# A minibinder against 8-oxo-dGTP diphosphatase

The surface covered by this binder was a patch of β-strands with their flanking loops and the start of a helix, a mixture of aromatic rings, charged side chains and exposed backbone. It belonged to 8-oxo-dGTP diphosphatase from Pseudomonadota, an enzyme that clears an oxidized nucleotide before it can enter DNA.

Target sequence: MDQPIHVAVGVLIDDKNCVLLARRVKGTHLEGFWEFPGGKVEADESVEAALGRELQEELDIIIGETSPLLQVHHDYGEKQVLLDVHRVETWSGEPHGAEGQPLAWVGVGSLDNFQVPDANADIMTRVKALLSAI

Starting binder, a helical protein of 73 residues: QTLKEFMKEQFDGDYDEELIEQAVEHIEEAKEEYGGNPENENYVDQASGIIYSNYPNRKDPEELKEKFREFLQ

Backbone model:
Amino acid sequence: MDQPIHVAVGVLIDDKNCVLLARRVKGTHLEGFWEFPGGKVEADESVEAALGRELQEELDIIIGETSPLLQVHHDYGEKQVLLDVHRVETWSGEPHGAEGQPLAWVGVGSLDNFQVPDANADIMTRVKALLSAI
Amino acid sequence: QTLKEFMKEQFDGDYDEELIEQAVEHIEEAKEEYGGNPENENYVDQASGIIYSNYPNRKDPEELKEKFREFLQ
Repeated sequence: MDQPIHVAVGVLIDDKNCVLLARRVKGTHLEGFWEFPGGKVEADESVEAALGRELQEELDIIIGETSPLLQVHHDYGEKQVLLDVHRVETWSGEPHGAEGQPLAWVGVGSLDNFQVPDANADIMTRVKALLSAI
Repeated sequence: QTLKEFMKEQFDGDYDEELIEQAVEHIEEAKEEYGGNPENENYVDQASGIIYSNYPNRKDPEELKEKFREFLQ
């Protein structure tokens, strides 16, 4: 079994305690599902660098500090994926769907109304805990 | 009142017409999926979240959600 596909996942929480989700566009795997922004970590690239590159492409922002949040291993059958989840602590610019995708800023009480892929279930649990922290 | 007019009313100051048009399309897709009922929390939360993400100065997401629910009635 080969090394898992390394995917960087970014959790952005604004000053109103809402987390950023993006909806998968038509014609892609799991279209219509919501997910955290991010993407594949390339060869010779750190997870922080991948987040910077992917979030600039997807959201038109420049990220600053990040901190690790959790790692999720998921088996898609013919491939293994490592979701390497980081909280994006700071960014400049206003996130928008730079690829034409819908974005939503979502408070903890509304997260259950957004359908996410199974692989993101543990991420969603951790994010709910973050949004609920005193 | 149209969805576009509602959104423009919520935006304070400048807005980008293309971003509003794009948001309207995404909200209409959610409406087709969930039925657009103000009692349907999936639709209300997703649509208001999209509207809120296009707000240049994001104030109060719960206030926006309730205004959107009123608009649907």

All structures here were modeled, and the changes in binding were estimated from them without any experimental test. Each design was built on the current lead and compared with it.

## Helix 2 and the target's long loop

The first design carried His26Asn, in binder helix 2. The histidine had hydrogen-bonded to the backbone of target Gly100 and rested against target Pro102. Predicted binding was weaker, and the starting design stayed. The variant could not be placed reliably, so one could only infer that asparagine was too short to stand in for the ring.

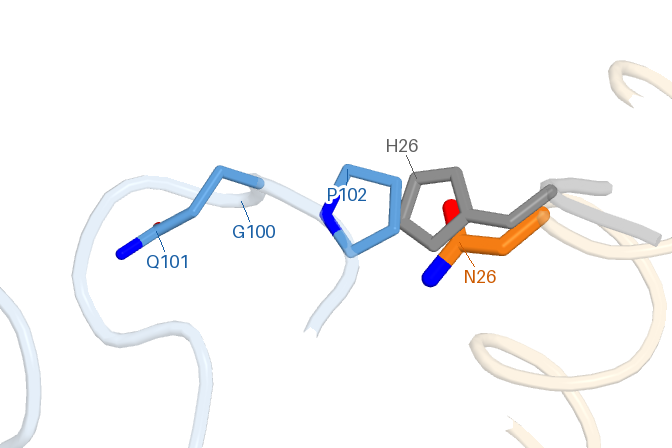
His26Asn beside target Gly100, Gln101 and Pro102, with the old side chain gray, the new one orange and target residues blue. Dashes in these pictures mark polar contacts in a single prediction; the text goes by what most predictions agree on, which may be fewer bonds.

Leu19Arg, earlier in the same helix, replaced a leucine with no consistent target contact. By the model, this design was more likely to bind, and it became the current lead. Arg19 lay against target His96, probably because its longer side chain could reach the ring while leaving its charge in water.

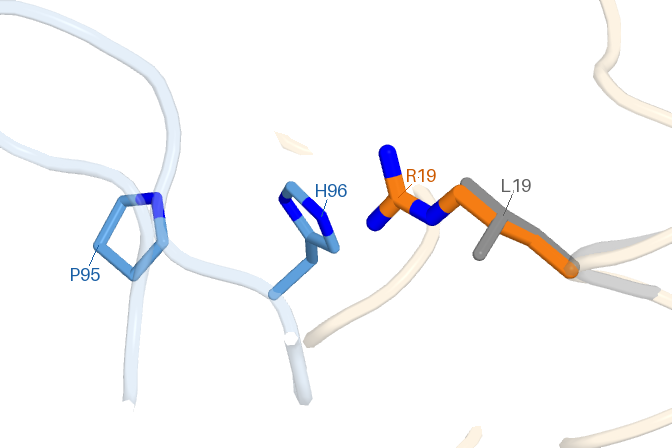
Leu19Arg with target Pro95 and His96.

## Around the target's Trp105

Arg19Val and Tyr52Asn together changed the arginine on target His96 and a helix 3 tyrosine lying on target Trp105. Predicted binding was far weaker, and neither edit was kept. No dependable bound arrangement emerged. Both side chains were shortened and may have lost packing, but their effects could not be separated.

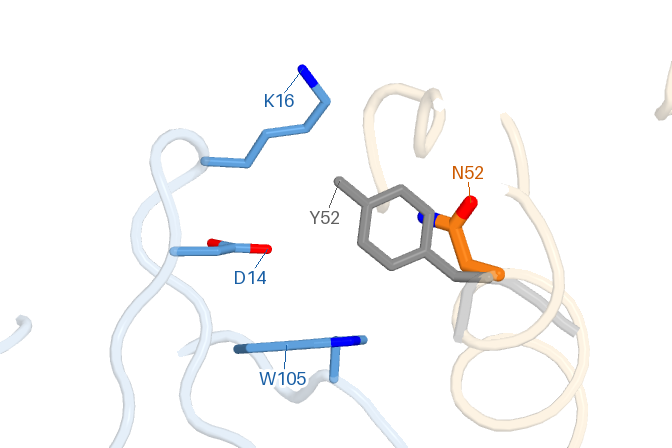
Tyr52Asn with target Asp14, Lys16 and Trp105.

The next design paired Arg19Met, again at the contact with target His96, with Gly49Asn in helix 3. The glycine had formed a main-chain hydrogen bond to the backbone of target Trp105. The model made this variant much less likely to bind, and it was dropped. Its placement was uncertain. Such a close approach of backbones plausibly left little room for asparagine, though the methionine may also have mattered.

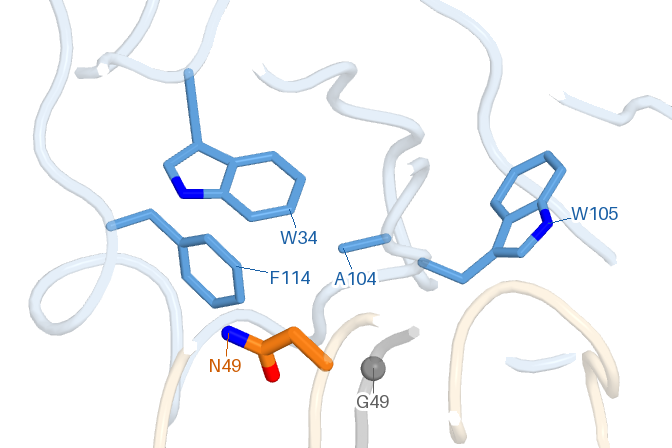
Gly49Asn among target Trp34, Ala104, Trp105 and Phe114.

Arg58Pro fell in the binder loop after helix 3, where the arginine only grazed target Lys16 in the current lead. Predicted binding weakened sharply, so arginine stayed. There was no trustworthy complex to inspect. Proline may have distorted the loop, and it could not make the salt bridges to target Asp14 and Glu94 that arginine had shown in the starting design.

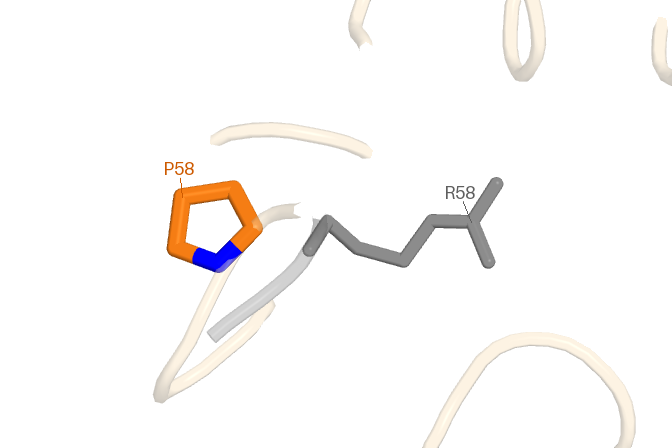
Arg58Pro laid onto the earlier design's pose, with no target residue near enough to draw.

## Helices 2 and 3 across the central patch

Gln22Arg and Asn42Ile came together. Binder Gln22, in helix 2, had no regular partner, while Asn42, in helix 3, touched target Asn113 and hydrogen-bonded to its backbone. Predicted binding was stronger, and both edits entered the current lead. Arg22 reached target Gly100, and Ile42 stayed against target Asn113 without the hydrogen bond. Either the added reach or the nonpolar packing could have been responsible.

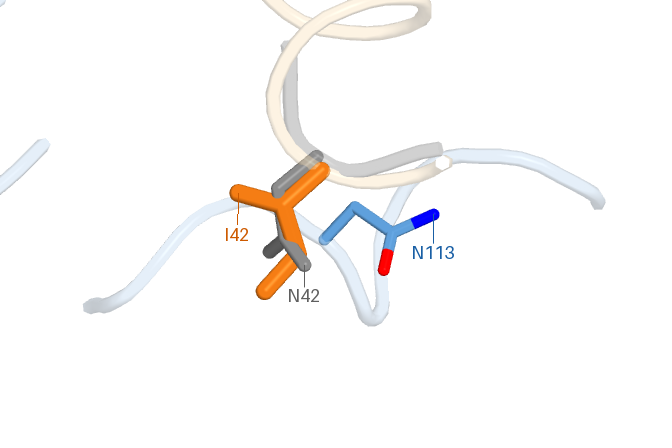
Asn42Ile next to target Asn113.

His26Asn was then combined with Tyr52Arg, altering the histidine on target Gly100 and Pro102 and the tyrosine on target Trp105. The pair was far less likely to bind, by the model, and was discarded. Asn26 still touched Pro102 but lacked the backbone hydrogen bond. Arg52 left Trp105 to form a salt bridge with target Asp14 and lie against target Lys16. Binder Ser53 and Pro61 also came away from target Ala104 and Lys16, respectively. The new salt bridge apparently did not make up for these changes.

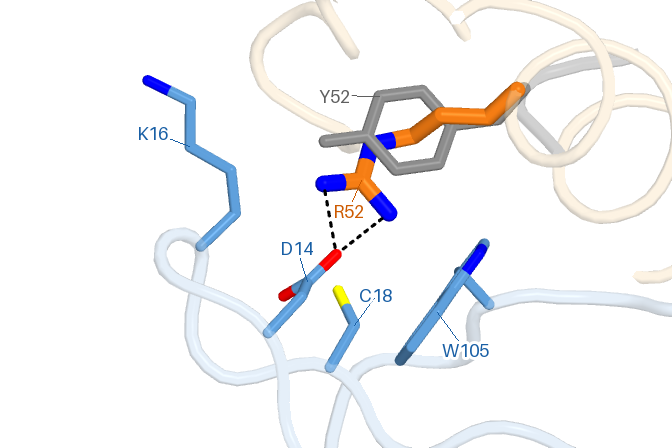
Tyr52Arg with target Asp14, Lys16, Cys18 and Trp105.

Gln46Trp replaced a helix 3 glutamine that sat against target Trp34 and Phe114 and hydrogen-bonded to the backbone of target Asn113. Computed binding was much weaker, and the glutamine was retained. Tryptophan touched both rings and reached target Arg23, but the hydrogen bond was gone. This suggested that a well-fitted polar group was worth more here than additional aromatic surface.

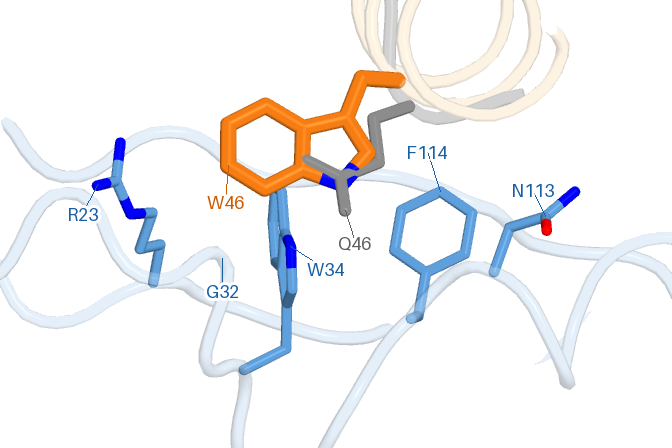
Gln46Trp among target Arg23, Trp34, Asn113 and Phe114.

Gln46Phe changed that same glutamine, this time alongside Gly49Ser, at a glycine then lightly touching the target strand from Leu103 to Trp105. Predicted binding fell steeply, leaving the current lead in place. The model gave no convincing arrangement. Loss of the amide and crowding at the strand were both plausible causes.

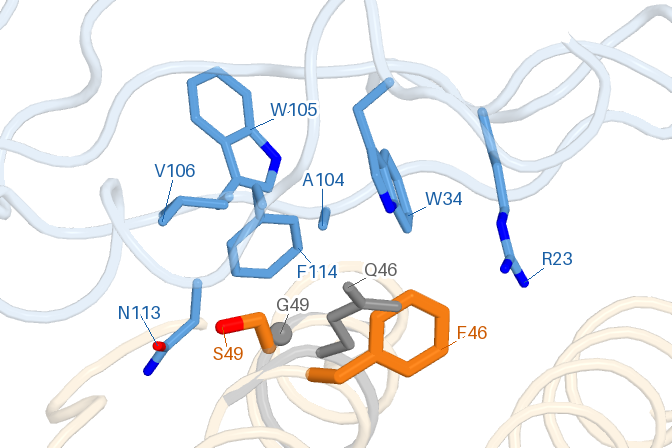
Gln46Phe and Gly49Ser with target Trp34, Ala104, Trp105, Asn113 and Phe114.

Tyr52Gln exchanged the binder ring on target Trp105 for a flexible, neutral amide. The design was more likely to bind, by the model, and took over as the current lead. Gln52 only brushed Trp105, but binder Pro56 now met target Glu94, and binder Lys65 hydrogen-bonded to target Ser110. Binder Arg22, Ser53 and Pro61 lost their respective contacts with target Gly100, Ala104 and Lys16. The smaller residue may have let the binder settle differently, since its own contacts did not explain the gain.

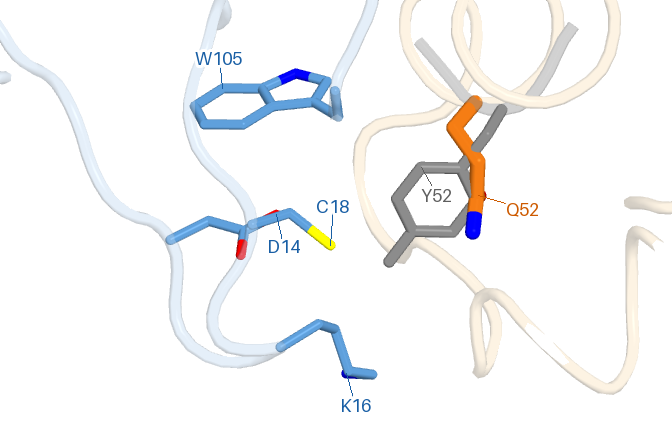
Tyr52Gln with target Asp14, Lys16, Cys18 and Trp105.

Gln46Lys and Arg58Lys followed. The glutamine still engaged target Trp34, Phe114 and Asn113. The arginine now formed salt bridges with target Asp14 and Glu94, lay on target Trp105 and bonded through its backbone to target Lys16. Predicted binding was far weaker, and both edits were set aside. With no reliable complex, the cause remained open: a charge beside the aromatic rings might have been costly, as might losing arginine's broad guanidinium group.

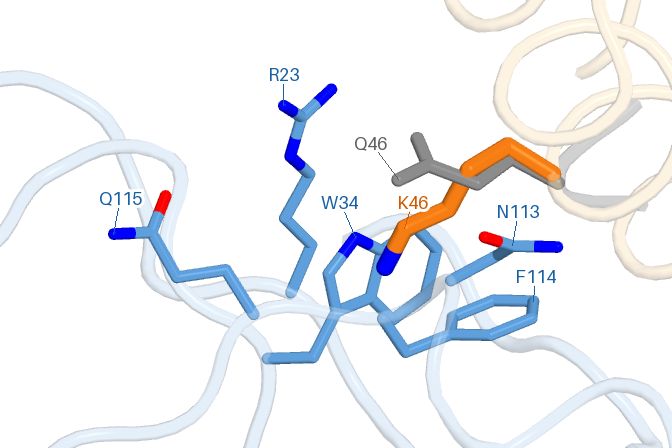
Gln46Lys laid onto the earlier design's pose, with target Arg23, Trp34, Asn113, Phe114 and Gln115.

His26Asn returned as a single edit, with the histidine still on target Gly100 and Pro102. Modeled binding weakened, and histidine stayed. Asn26 kept the Pro102 contact but lost the bond to the Gly100 backbone. Binder Arg22 regained its contact with Gly100, which seemed an inadequate substitute for that hydrogen bond.

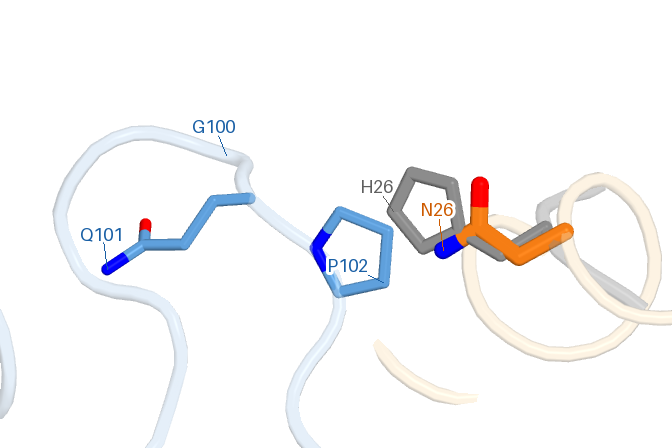
His26Asn against target Gly100, Gln101 and Pro102.

## The rim of the interface

Glu41Asp shortened a helix 3 side chain that had only marginal contact with target Asn113. Predicted binding was essentially unchanged, and the edit was not carried forward. Aspartate was just as peripheral and bore the same charge, which probably explained the indifference.

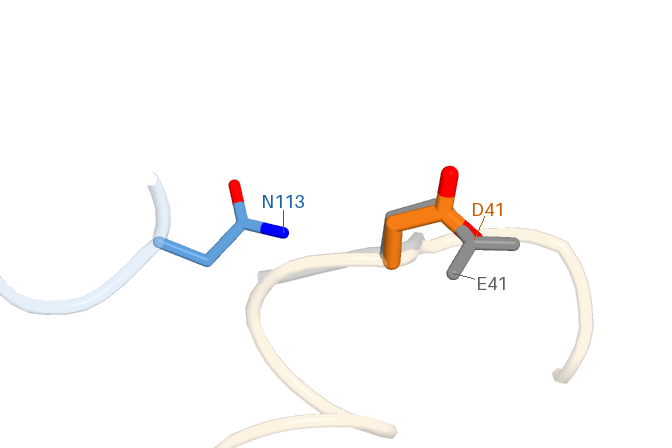
Glu41Asp near target Asn113.

In the binder loop, Lys59Arg changed a lysine that skimmed target Lys16. By the model, the design was less likely to bind, so lysine remained. Arginine made the same faint contact, while binder Pro56 left target Glu94 and the backbone of binder Arg58 lost its bond to Lys16. The effect seemed to pass through the neighboring loop residues.

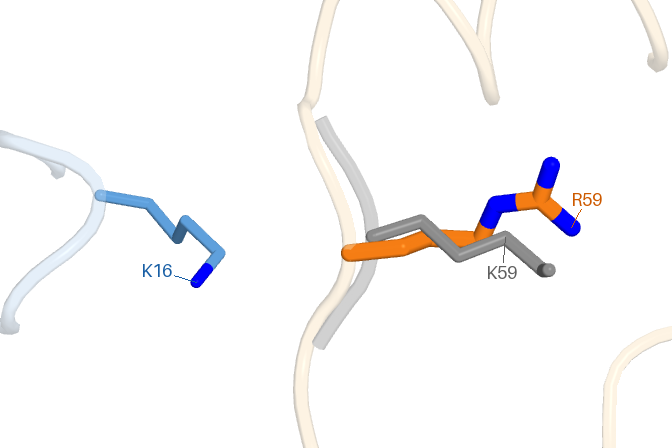
Lys59Arg near target Lys16.

Lys59Glu reversed the charge at that same glancing contact with target Lys16. Predicted binding was much weaker, and the edit was rejected. Glutamate formed no salt bridge with the target lysine, and binder Arg58 again lost its backbone bond there, although binder Pro61 gained a contact with it. A disturbed loop fitted both replacements, and repulsion from target Asp14 and Glu94 might have added to the cost of this one.

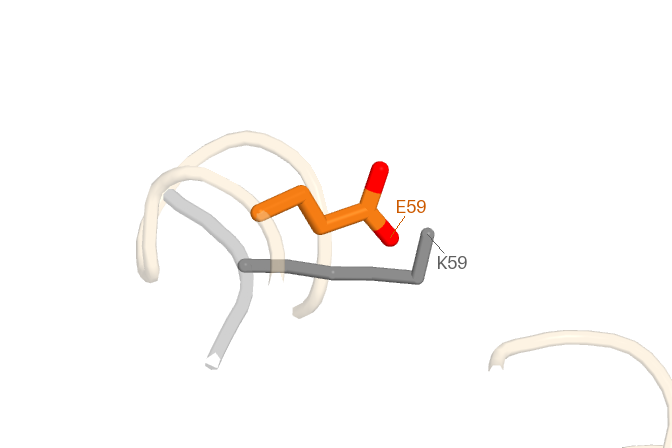
Lys59Glu, with no target residue close enough to draw.

Ala30Leu enlarged a helix 2 residue that had no persistent contact with the target. Predicted binding strengthened, making this the current lead. Leu30 only just reached target Arg23, but binder Gln46 gained a hydrogen bond to target Trp34. The leucine may have filled space near the interface and helped to orient the glutamine.

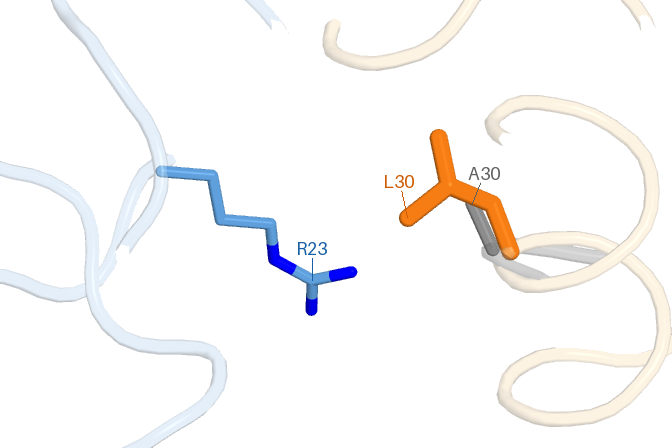
Ala30Leu near target Arg23.

## The target's Asn113 region and the binder loop

Ile42Tyr and Asp60Pro changed the isoleucine against target Asn113 and a loop aspartate at the edge of target Lys16. The model rated the pair less likely to bind, and neither was adopted. Tyr42 touched target Asn113 and Gln115, and binder Tyr34 and Gln46 gained hydrogen bonds to Gln115, while binder Lys65 lost its bond to target Ser110. These contacts did not readily explain the decline; strain from proline was one possibility.

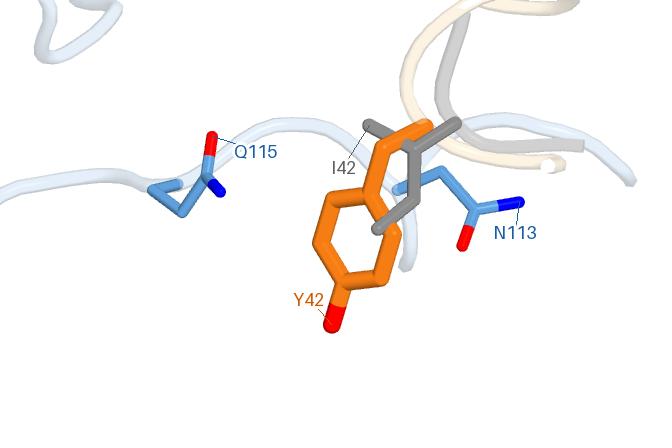
Ile42Tyr with target Asn113 and Gln115.

Gln46Asn and Arg58Lys shortened the amide beside target Trp34, Asn113 and Phe114 and replaced the arginine engaging target Asp14, Glu94 and Trp105. Predicted binding was weaker, so the current lead held. Asn46 preserved the glutamine's contacts. Lys58 kept Asp14 and Trp105 and touched target Lys16 but no longer paired with Glu94, and binder Lys65 lost target Ser110. The missing salt bridge was a reasonable suspect, although neither edit was tried alone.

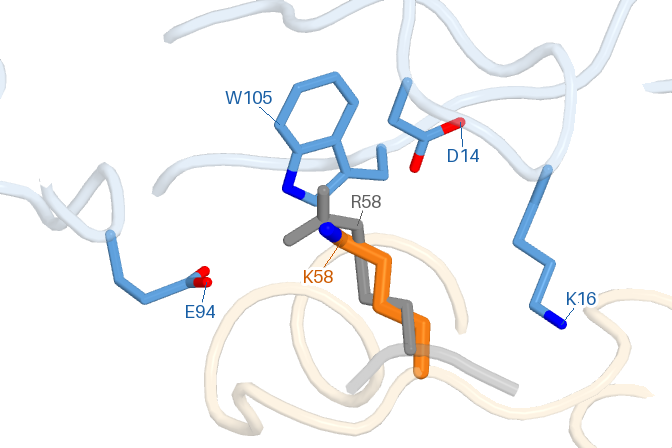
Arg58Lys among target Asp14, Lys16, Glu94 and Trp105.

Asp45Ile replaced a helix 3 aspartate that nestled against target Ser110 and Asn113 and hydrogen-bonded to both. The design was far less likely to bind, by the model, and was not kept. Isoleucine touched both residues and target Phe114, but its side chain could not form hydrogen bonds. Binder Ile42 and Pro61 also lost target Asn113 and Cys18, respectively, and binder Gly49 lost its main-chain bond to target Trp105. The aspartate probably helped to seat the whole helix.

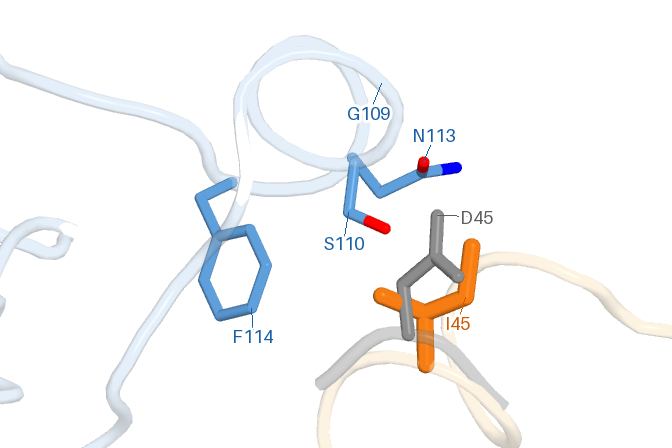
Asp45Ile with target Gly109, Ser110, Asn113 and Phe114.

## The interface as a whole

The best design carried Leu19Arg, Gln22Arg, Ala30Leu, Asn42Ile and Tyr52Gln. Its predicted binding was far stronger than that of the starting design, and its interface was modeled with confidence.

Final sequence: QTLKEFMKEQFDGDYDEERIERAVEHIEELKEEYGGNPENEIYVDQASGIIQSNYPNRKDPEELKEKFREFLQ

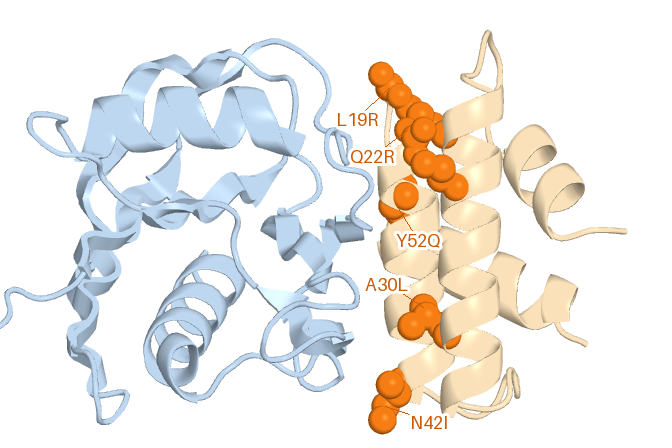
The final complex, with the target pale blue, the binder pale orange and side chains that differ from the start as orange spheres.

The predictions favored a binder held by closely fitted polar groups. On helix 3, that meant aspartate at 45 for target Ser110 and Asn113, and glutamine at 46 for target Trp34, Phe114 and the Asn113 backbone. Glycine at 49 allowed a close approach to target Trp105, though it was only ever replaced alongside another edit. On either side, the model preferred histidine at binder position 26 for the target Gly100 backbone, and arginine at 58 to span target Asp14 and Glu94. Binder Glu33, Ile50 and Ser53 also made contacts but were never varied.

The predicted gains came from around this core: arginine at binder position 19, leucine at 30, glutamine at 52, and Arg22 with Ile42 as a pair. The predictions argued against trading the hydrogen bonds at 45 or 46 for hydrophobic bulk, shortening 26 to asparagine, putting proline at 58, or replacing Lys59 with arginine or glutamate, even though that lysine scarcely met the target.